User: In the predicted complex, a lysine on a target helix meets an acidic side chain from each chain of an antibody Fv. The target is the LAGLIDADG homing endonuclease from Littorina saxatilis, possibly one domain of it. Numbering simply counts along each chain. What surrounds that lysine?

Target: MCQDFPNGSLKVIDRLPQPHNSTSYKEAKTLLQRKKKENWKKRNGDYNPQEDPINKLDRRSQTTIFRLRTGHCGLKKHLKRLGLADDALCECGSEEQTPEHILQNCPHLETIRQKFWQEETSVGAKLWGPADKLRKTADFLATTGLRI
Starting antibody, VH and VL: VH: EVQLQQSGPELVQPGASVKISCKTSGYNFTNYWTHWVKQSHGKSLEWIGGIRPKDGKTSYKQSFKDKATLTVDKSSSTAYMELNSLTSEDSAVYYCATGAGEYWGQGTLVTVSA VL: DILLTQSPAILSVSPGERVSFSCRASQSVYRLLHWFQQRINGSPRLLIEYANRLQSGIPSRFSGSGSGTDFTLTINSVESEDIADYYCQQQFGFPFTFGSGTKLEIK

Predicted complex (target, then binder):
Amino acid sequence: MCQDFPNGSLKVIDRLPQPHNSTSYKEAKTLLQRKKKENWKKRNGDYNPQEDPINKLDRRSQTTIFRLRTGHCGLKKHLKRLGLADDALCECGSEEQTPEHILQNCPHLETIRQKFWQEETSVGAKLWGPADKLRKTADFLATTGLRI
Amino acid sequence: EVQLQQSGPELVQPGASVKISCKTSGYNFTNYWTHWVKQSHGKSLEWIGGIRPKDGKTSYKQSFKDKATLTVDKSSSTAYMELNSLTSEDSAVYYCATGAGEYWGQGTLVTVSA
Amino acid sequence: DILLTQSPAILSVSPGERVSFSCRASQSVYRLLHWFQQRINGSPRLLIEYANRLQSGIPSRFSGSGSGTDFTLTINSVESEDIADYYCQQQFGFPFTFGSGTKLEIK
């Protein structure tokens, strides 16, 4: 789900959207709009921002889901693209550290994923599902302590 | 109620093998790793390894790769650890535990007689 | 392997005192750090998972804090039943590792 953002921005992603931080928010919102349209169309036809379940989340959770959907996040694939990490490889050694890797595949996170998702759950459901599933994904990220 | 019931204490001679069982109930055994932990008398806890029952994937601490073998029987929801070529340094209490350590077995004392 | 250093090795306090246990990791484990209590002759018991999440059934006098490399377990008013060994464990990277433990004694 996380895509490379080719603009080569040198700003560290840890200055994440705040009230009135329009530059970072605008960039994330633009990328998110593109991704939302593509995924929503697959499931539901044309994307309608007013019906996006992300709107029902608190601000912190919205920010988390936003970053995971867009890939503008503090994970190593994005950080490498910005020149802030030496490689994109997850500390687990098996794959690049992307939102999908964190949510589905990373063996270091297997135990905590099983605590949050007892049944097989797709990336789509985790990032584009109903508000209760989005809250669970946001809570998962907060519980791991990964900074995105 | 979640339970992890381990097999009873073992008194064995050097060079022998022992297989410890950890019978689980009260949760979906196949969905969670089972971990094994060694505790020598008066010493700290030491992670031996873990097994994912769904597909049998294992991970071991390097020092135990040639000592311990972890297996599962999904039909009986039971995890096993076999310790081979026992020496007096293997005398310890061995525990099985769920994922994050939410539940532990009661421990199995293994004594390797000199 | 990720080394967990617990300090001090022994804490000796009076009933009702506030006590803190330290655990330091040799590299970031984010919040994938758990705290266990082990009473004499007992199995380990999970107190705090993921740095600060109190397990069901654990008294509220226990709390955890920290992220990254520095973690603290706190008992805000020690009781006699808290006499035990306390261990931290990281589950960020295989092999999972434990600290060497801190023994809590009550004067």

Expert: The lysine is K115 of the target, in salt bridges with VH E102 and VL E49. Nearby, VH R52 pairs with target E110, VL Y50 lies against target I112 and T143, and VL F92 reaches the loops at target E91 and H108. All of this is computed, not measured: a model predicts each complex, and how it scores the interface decides each call on binding. The starting design is the first parent, replaced only when an edited version ranks higher.

User: Round one changes VL Y50, in CDR-L2, from Y to F at position 50. What happens?

Expert: This edit is predicted to weaken binding by a large margin, so the parent stays. Y50 packs on target I112 and T143; F50 keeps both and adds K115. The two side chains differ only by a hydroxyl, so that polar group probably matters, although the model shows no hydrogen bond from it.

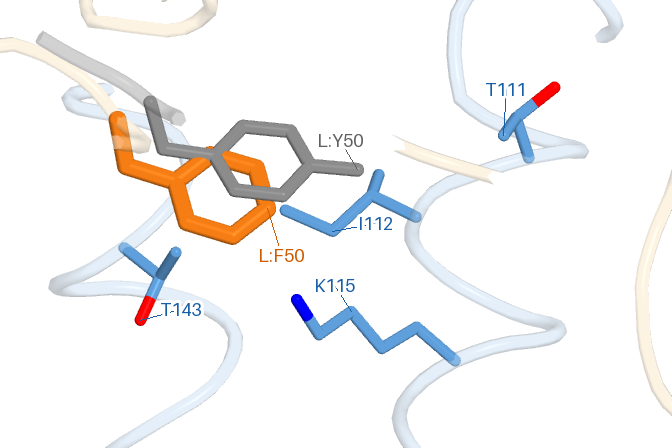
VL Y50F beside target T111, I112, K115 and T143, with the old side chain gray, the new one orange and the target blue. These views use one predicted model apiece and draw its polar contacts as dashes; the text counts only contacts that most of the models share.

User: Next is CDR-H1 of VH, with N to R at position 31. Does the longer, charged side chain help?

Expert: It ranks higher than the parent and becomes the new one. N31 makes a backbone hydrogen bond to target Q114, and its side chain bonds to the backbone of Q118. R31 keeps both, adds a side-chain bond to the backbone of W117 and packs on Q118. The likely gain is reach, since arginine is longer and can form several hydrogen bonds.

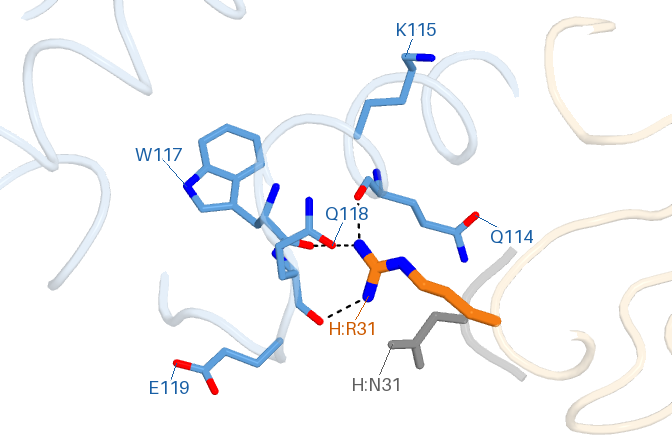
VH N31R beside target Q114, K115, W117, Q118 and E119.

User: Back to VL position 50, now Y to M. Can a flexible, greasy side chain do the job?

Expert: By the model, this version is far less likely to bind, and the parent stands. Y50 here packs on target I112, K115 and T143, while M50 can't be placed with confidence, so its own contacts are unreadable. Methionine lacks both the ring and the hydroxyl, which fits the idea that tyrosine's polar group counts here.

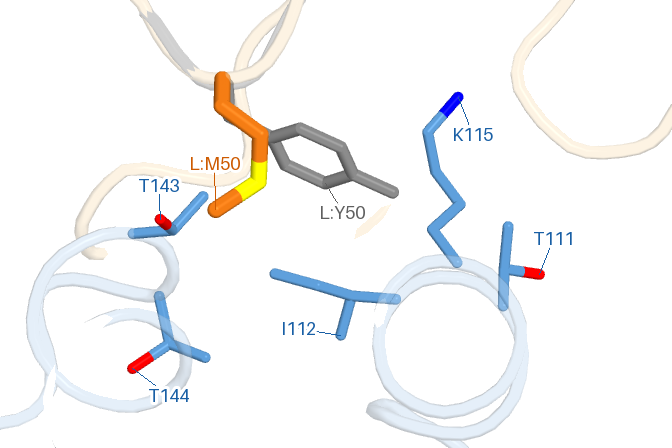
VL Y50M, laid onto the parent's pose, beside target T111, I112, K115, T143 and T144.

User: What about the tip of CDR-H3, with A to V at position 100 of VH?

Expert: Predicted binding is essentially unchanged, so the parent stays. Both A100 and V100 only graze target T111. With so little contact on either side, a slightly larger nonpolar side chain probably has little to act on.

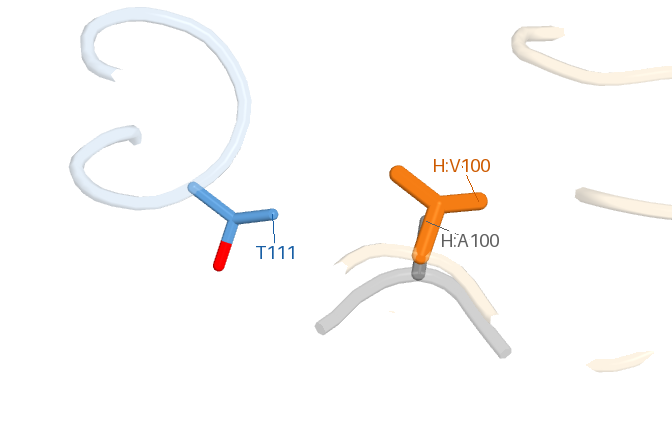
VH A100V beside target T111.

User: And F to I at position 94 of VL, in CDR-L3?

Expert: Predicted binding is greatly reduced, and the edit is dropped. Before and after, the side chain makes only slight contact with target H108, so the contacts don't explain the size of the drop. Losing the aromatic ring may matter in some way they don't show.

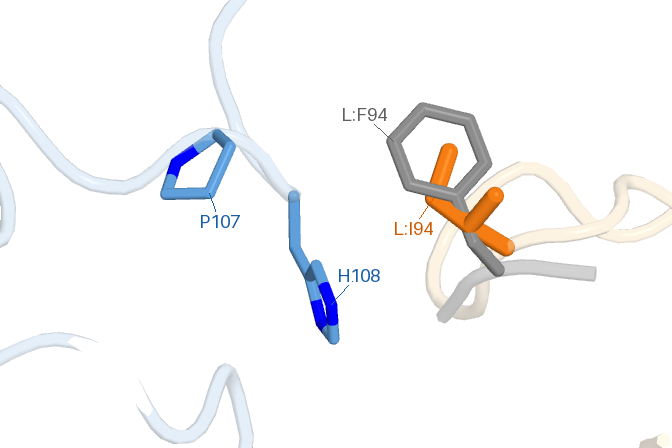
VL F94I beside target P107 and H108.

User: The next round makes three edits together: E to Q at position 102 of VH, G to L at position 93 of VL, and F to M at position 94 of VL. How does the set fare?

Expert: It ranks far lower than the parent, which stays. VH E102 forms the salt bridge with target K115, while VL G93 and F94 lightly touch H108. None of the three new side chains is placed confidently. Glutamine is uncharged and can't form that salt bridge, a plausible part of the loss, but the three edits can't be separated.

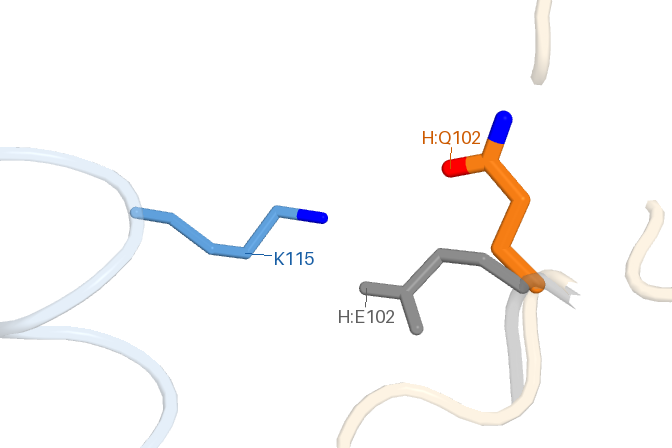
VH E102Q, laid onto the parent's pose, beside target K115.

User: Still in CDR-H3, what does G to S at position 99 of VH do?

Expert: The model favors it: this version is more likely to bind than the parent and replaces it, so N31R and G99S now travel together. The contacts offer no explanation, because residue 99 just brushes target T111 as either glycine or serine.

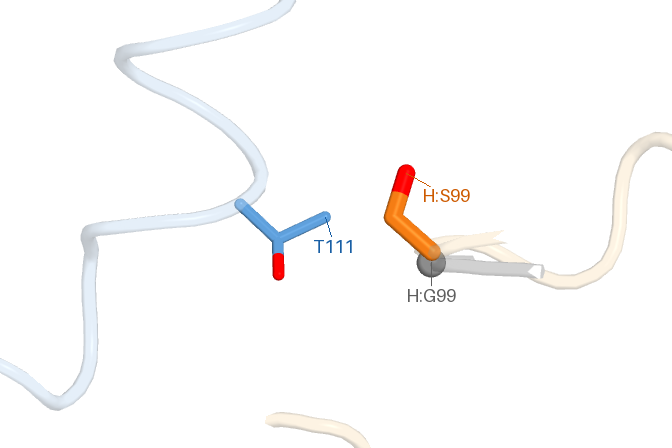
VH G99S beside target T111.

User: Now F to H at position 96 of VL, at the far end of CDR-L3. Does it register?

Expert: Hardly: the two versions rank about level, and the parent is kept. Neither F96 nor H96 holds a steady contact with the target. Small shifts appear elsewhere, with VL R31 packing on target T143 and VL F94 on H108, but they bring no predicted gain.

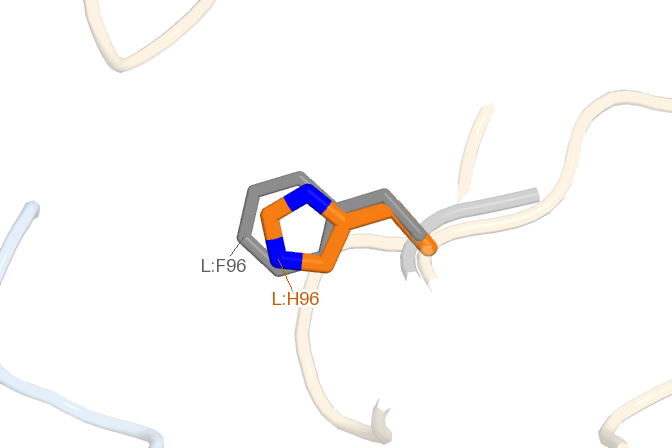
VL F96H, with no target residue close enough to be drawn.

User: Position 94 of VL again, this time F to L?

Expert: The edit is predicted to weaken binding severely, so F94 remains. In this parent neither F94 nor L94 has a steady target contact. The one recorded loss is at a distance, where VH R52 no longer packs on target E110, and that alone doesn't account for so large a fall.

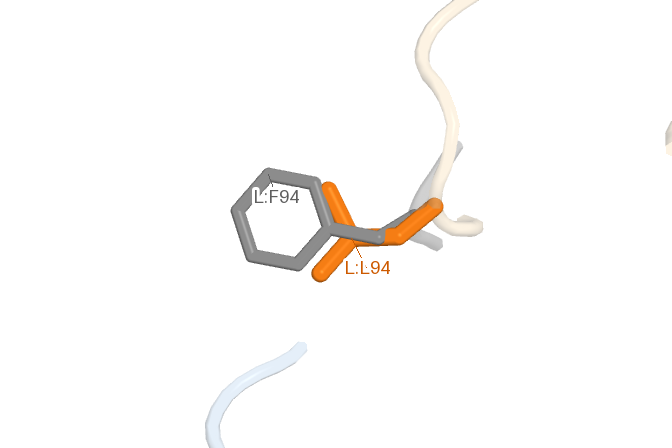
VL F94L, with no target residue close enough to be drawn.

User: What if that same F to L at position 94 of VL comes with R to L at position 31, in CDR-L1, and F to H at position 96?

Expert: Together they are predicted to strengthen binding, and all three edits join VH N31R and G99S in the new parent. L31 gives up arginine's side-chain bond to the backbone of target A142 but keeps a backbone-to-backbone bond with T144 and packing on T144 and G145. L94 now packs on P107 and H108, and H96 grazes T111. Since F94L alone fared badly and F96H alone changed nothing, the benefit seems to depend on the combination; R31L has no solo test.

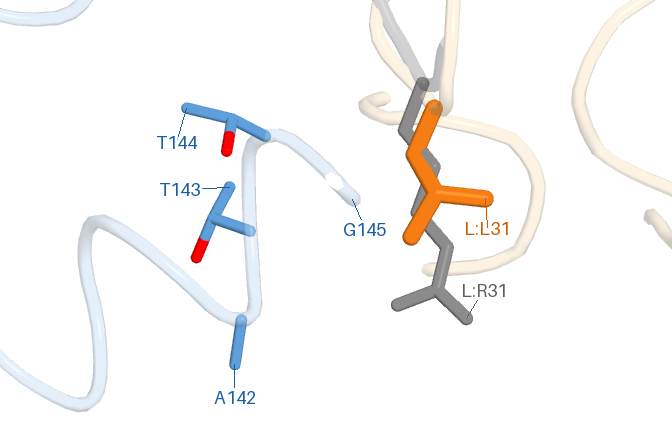
VL R31L beside target A142, T143, T144 and G145.

User: Another set of three: R to L at position 52 of VH, in CDR-H2, with Y to F at position 50 and G to R at position 93 of VL. What does the model say?

Expert: This version ranks far below the parent, which holds. VH L52 still packs on target Q114 but loses the salt bridge with E110, as a nonpolar side chain must. VL R93 gains a salt bridge with E91, yet VL Y30 lets go of E91. Y50F was harmful alone in the starting design, so it may contribute here, but the shares can't be divided.

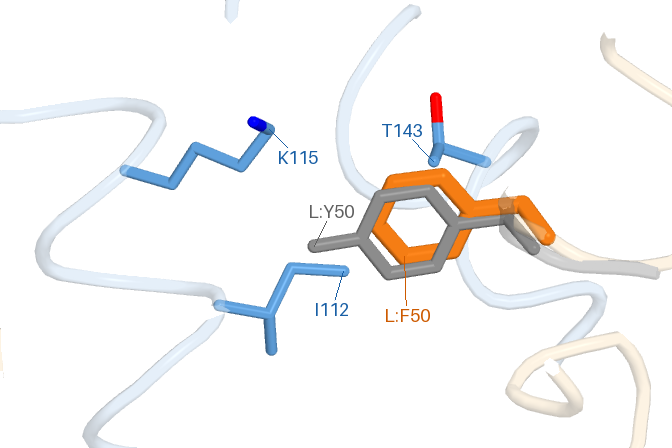
VL Y50F beside target I112, K115 and T143.

User: With leucine now at position 94 of VL, what does L to G do there?

Expert: Predicted binding is reduced, though less drastically than in some rounds, and L94 stays. L94 packs on target P107 and H108. G94 loses that packing and makes a backbone hydrogen bond to H108 instead. Glycine has no side chain to cover the nonpolar surface of P107, a likely reason for the loss.

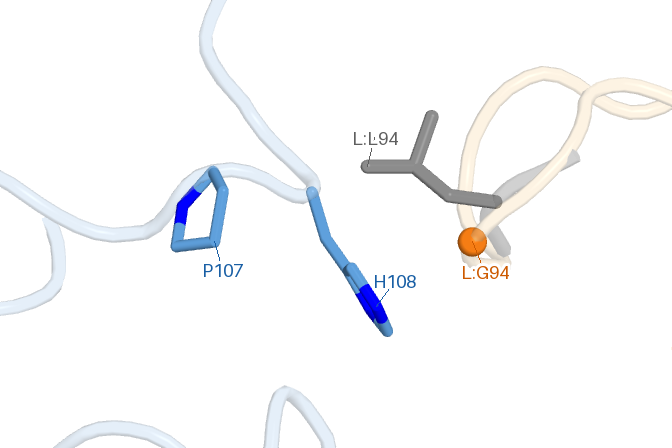
VL L94G beside target P107 and H108.

User: At position 102 of VH, what does E to R do opposite K115?

Expert: It makes binding much less likely, by the model, so the parent stands. E102 forms a salt bridge with target K115; R102 has no confident placement. Two positive charges repel, which probably explains the result.

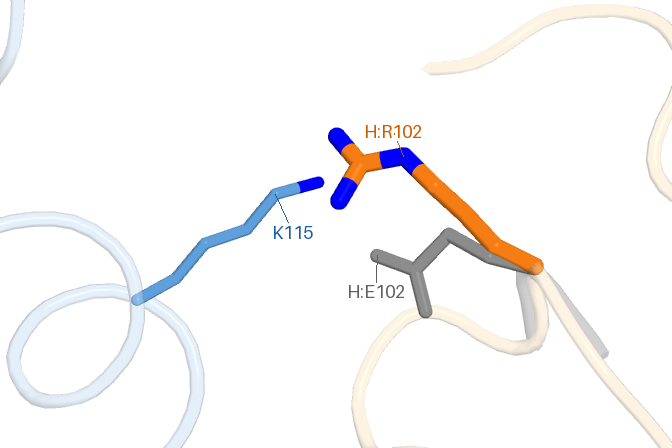
VH E102R, laid onto the parent's pose, beside target K115.

User: In CDR-L3, how does F to L at position 92 of VL compare?

Expert: It falls far behind the parent and is not kept. F92 packs on target E91, H108 and L109, and its backbone bonds to H108. L92 can't be placed confidently. Leucine is nonpolar too, so the missing aromatic ring is the likelier culprit.

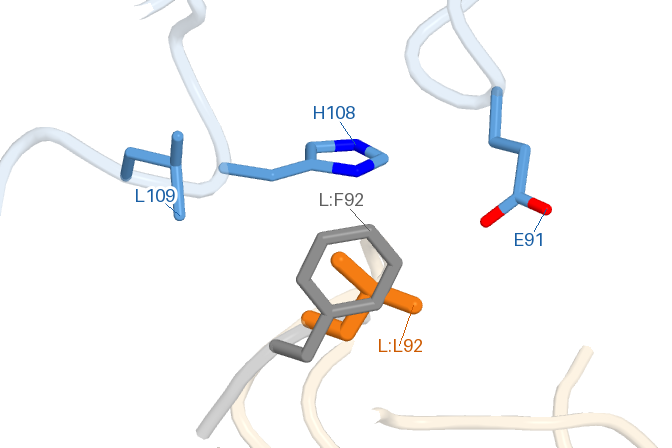
VL F92L beside target E91, H108 and L109.

User: Would polar groups help if S to N at position 99 of VH came with F to Y at position 92 and H to R at position 96 of VL?

Expert: Not as a set: predicted binding drops sharply, and the parent is unchanged. Each new side chain does gain something. N99 bonds to the backbone of target T111, Y92 bonds to E91, and R96 bonds to T111. Meanwhile Y92 loses its packing on L109 and the backbone bond to H108, and VH W33 stops packing on T111 and Q114. Which edit does the damage is unclear, but added hydrogen bonds evidently don't guarantee a better ranking.

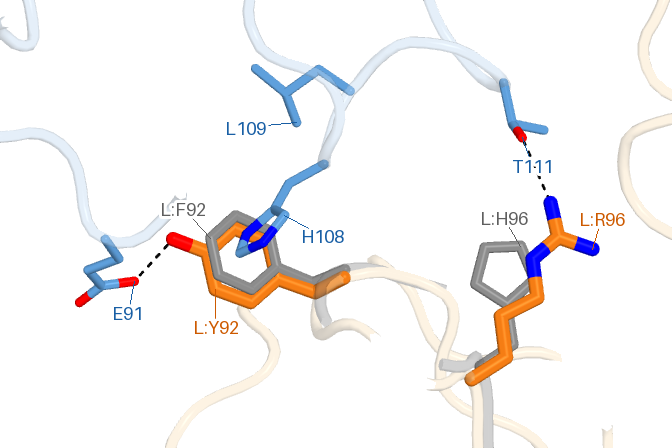
VL F92Y and H96R beside target E91, H108, L109 and T111.

User: And E to D at position 102 of VH, which keeps the negative charge?

Expert: That ranks lower than the parent, a plain loss rather than a collapse, so E102 stays. The salt bridge with target K115 goes, and D102 has no steady contact in its place. Aspartate is one carbon shorter, so it probably falls short of the lysine.

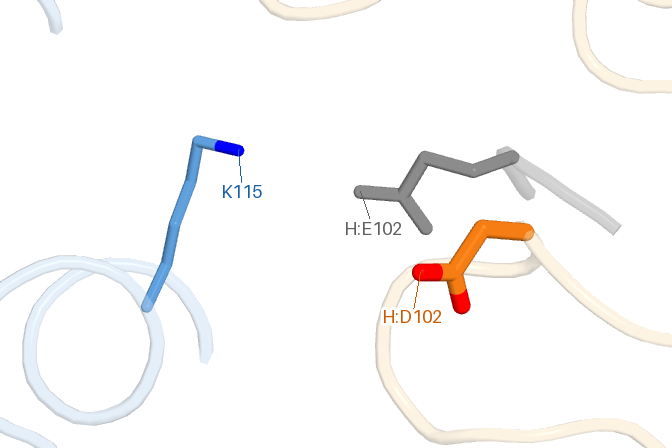
VH E102D beside target K115.

User: What about L to Y at position 31 of VL?

Expert: The edit is predicted to weaken binding greatly, and L31 remains. Y31 keeps the backbone bond with target T144 and the packing on T144 and G145, and even adds T143. The contacts don't explain the fall; tyrosine's extra bulk or polarity may suit this spot poorly.

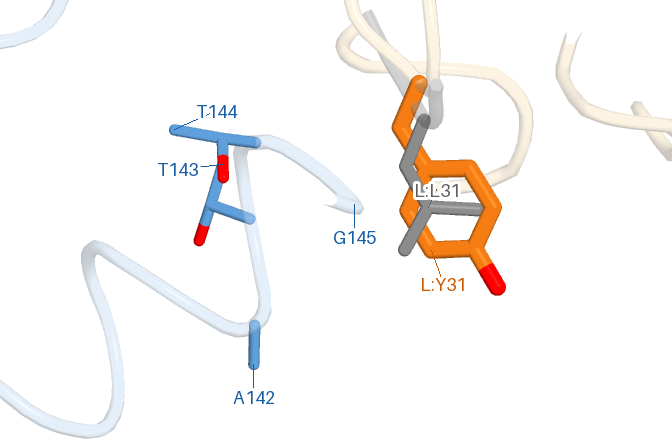
VL L31Y beside target A142, T143, T144 and G145.

User: Which design stands at the end?

Expert: The parent from the round that combined three VL edits. It carries N31R and G99S in VH, and R31L, F94L and F96H in VL, and by the model it is far more likely to bind than the starting design.

Final antibody, VH and VL: VH: EVQLQQSGPELVQPGASVKISCKTSGYNFTRYWTHWVKQSHGKSLEWIGGIRPKDGKTSYKQSFKDKATLTVDKSSSTAYMELNSLTSEDSAVYYCATSAGEYWGQGTLVTVSA VL: DILLTQSPAILSVSPGERVSFSCRASQSVYLLLHWFQQRINGSPRLLIEYANRLQSGIPSRFSGSGSGTDFTLTINSVESEDIADYYCQQQFGLPHTFGSGTKLEIK

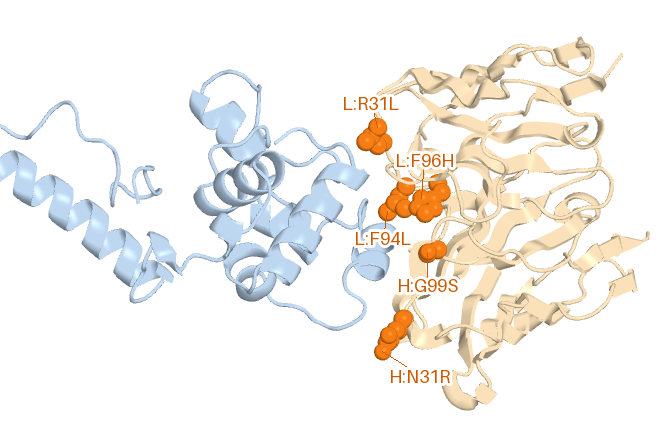
The whole final complex, target pale blue and antibody pale orange, with the side chains that differ from the start as orange spheres.

User: So what does this target want from a binder?

Expert: The predictions favor an acid of the right length facing target K115. At VH position 102, glutamate outranks both aspartate and arginine, and glutamine fails within a set. They also favor tyrosine at VL 50, against I112 and T143, since neither phenylalanine nor methionine replaces it. At VL 92, by E91 and H108, phenylalanine beats leucine; tyrosine was tried only in company.

Arginine suits VH 31, near Q114 and Q118, better than asparagine. Serine edges out glycine at VH 99 for no visible reason, while VH 100 accepts alanine or valine alike. Keeping VH R52 opposite E110 looks sensible, though its loss was never tested alone.

VL 31 and 94 call for more caution. Leucine at both works alongside H96, and then tyrosine at 31 or glycine at 94 ranks lower. Yet leucine at 94 did badly while R31 and F96 were in place, so these positions are best judged together. What to avoid is a positive charge facing K115, the loss of Y50's hydroxyl, and trust in a new contact just because it appears.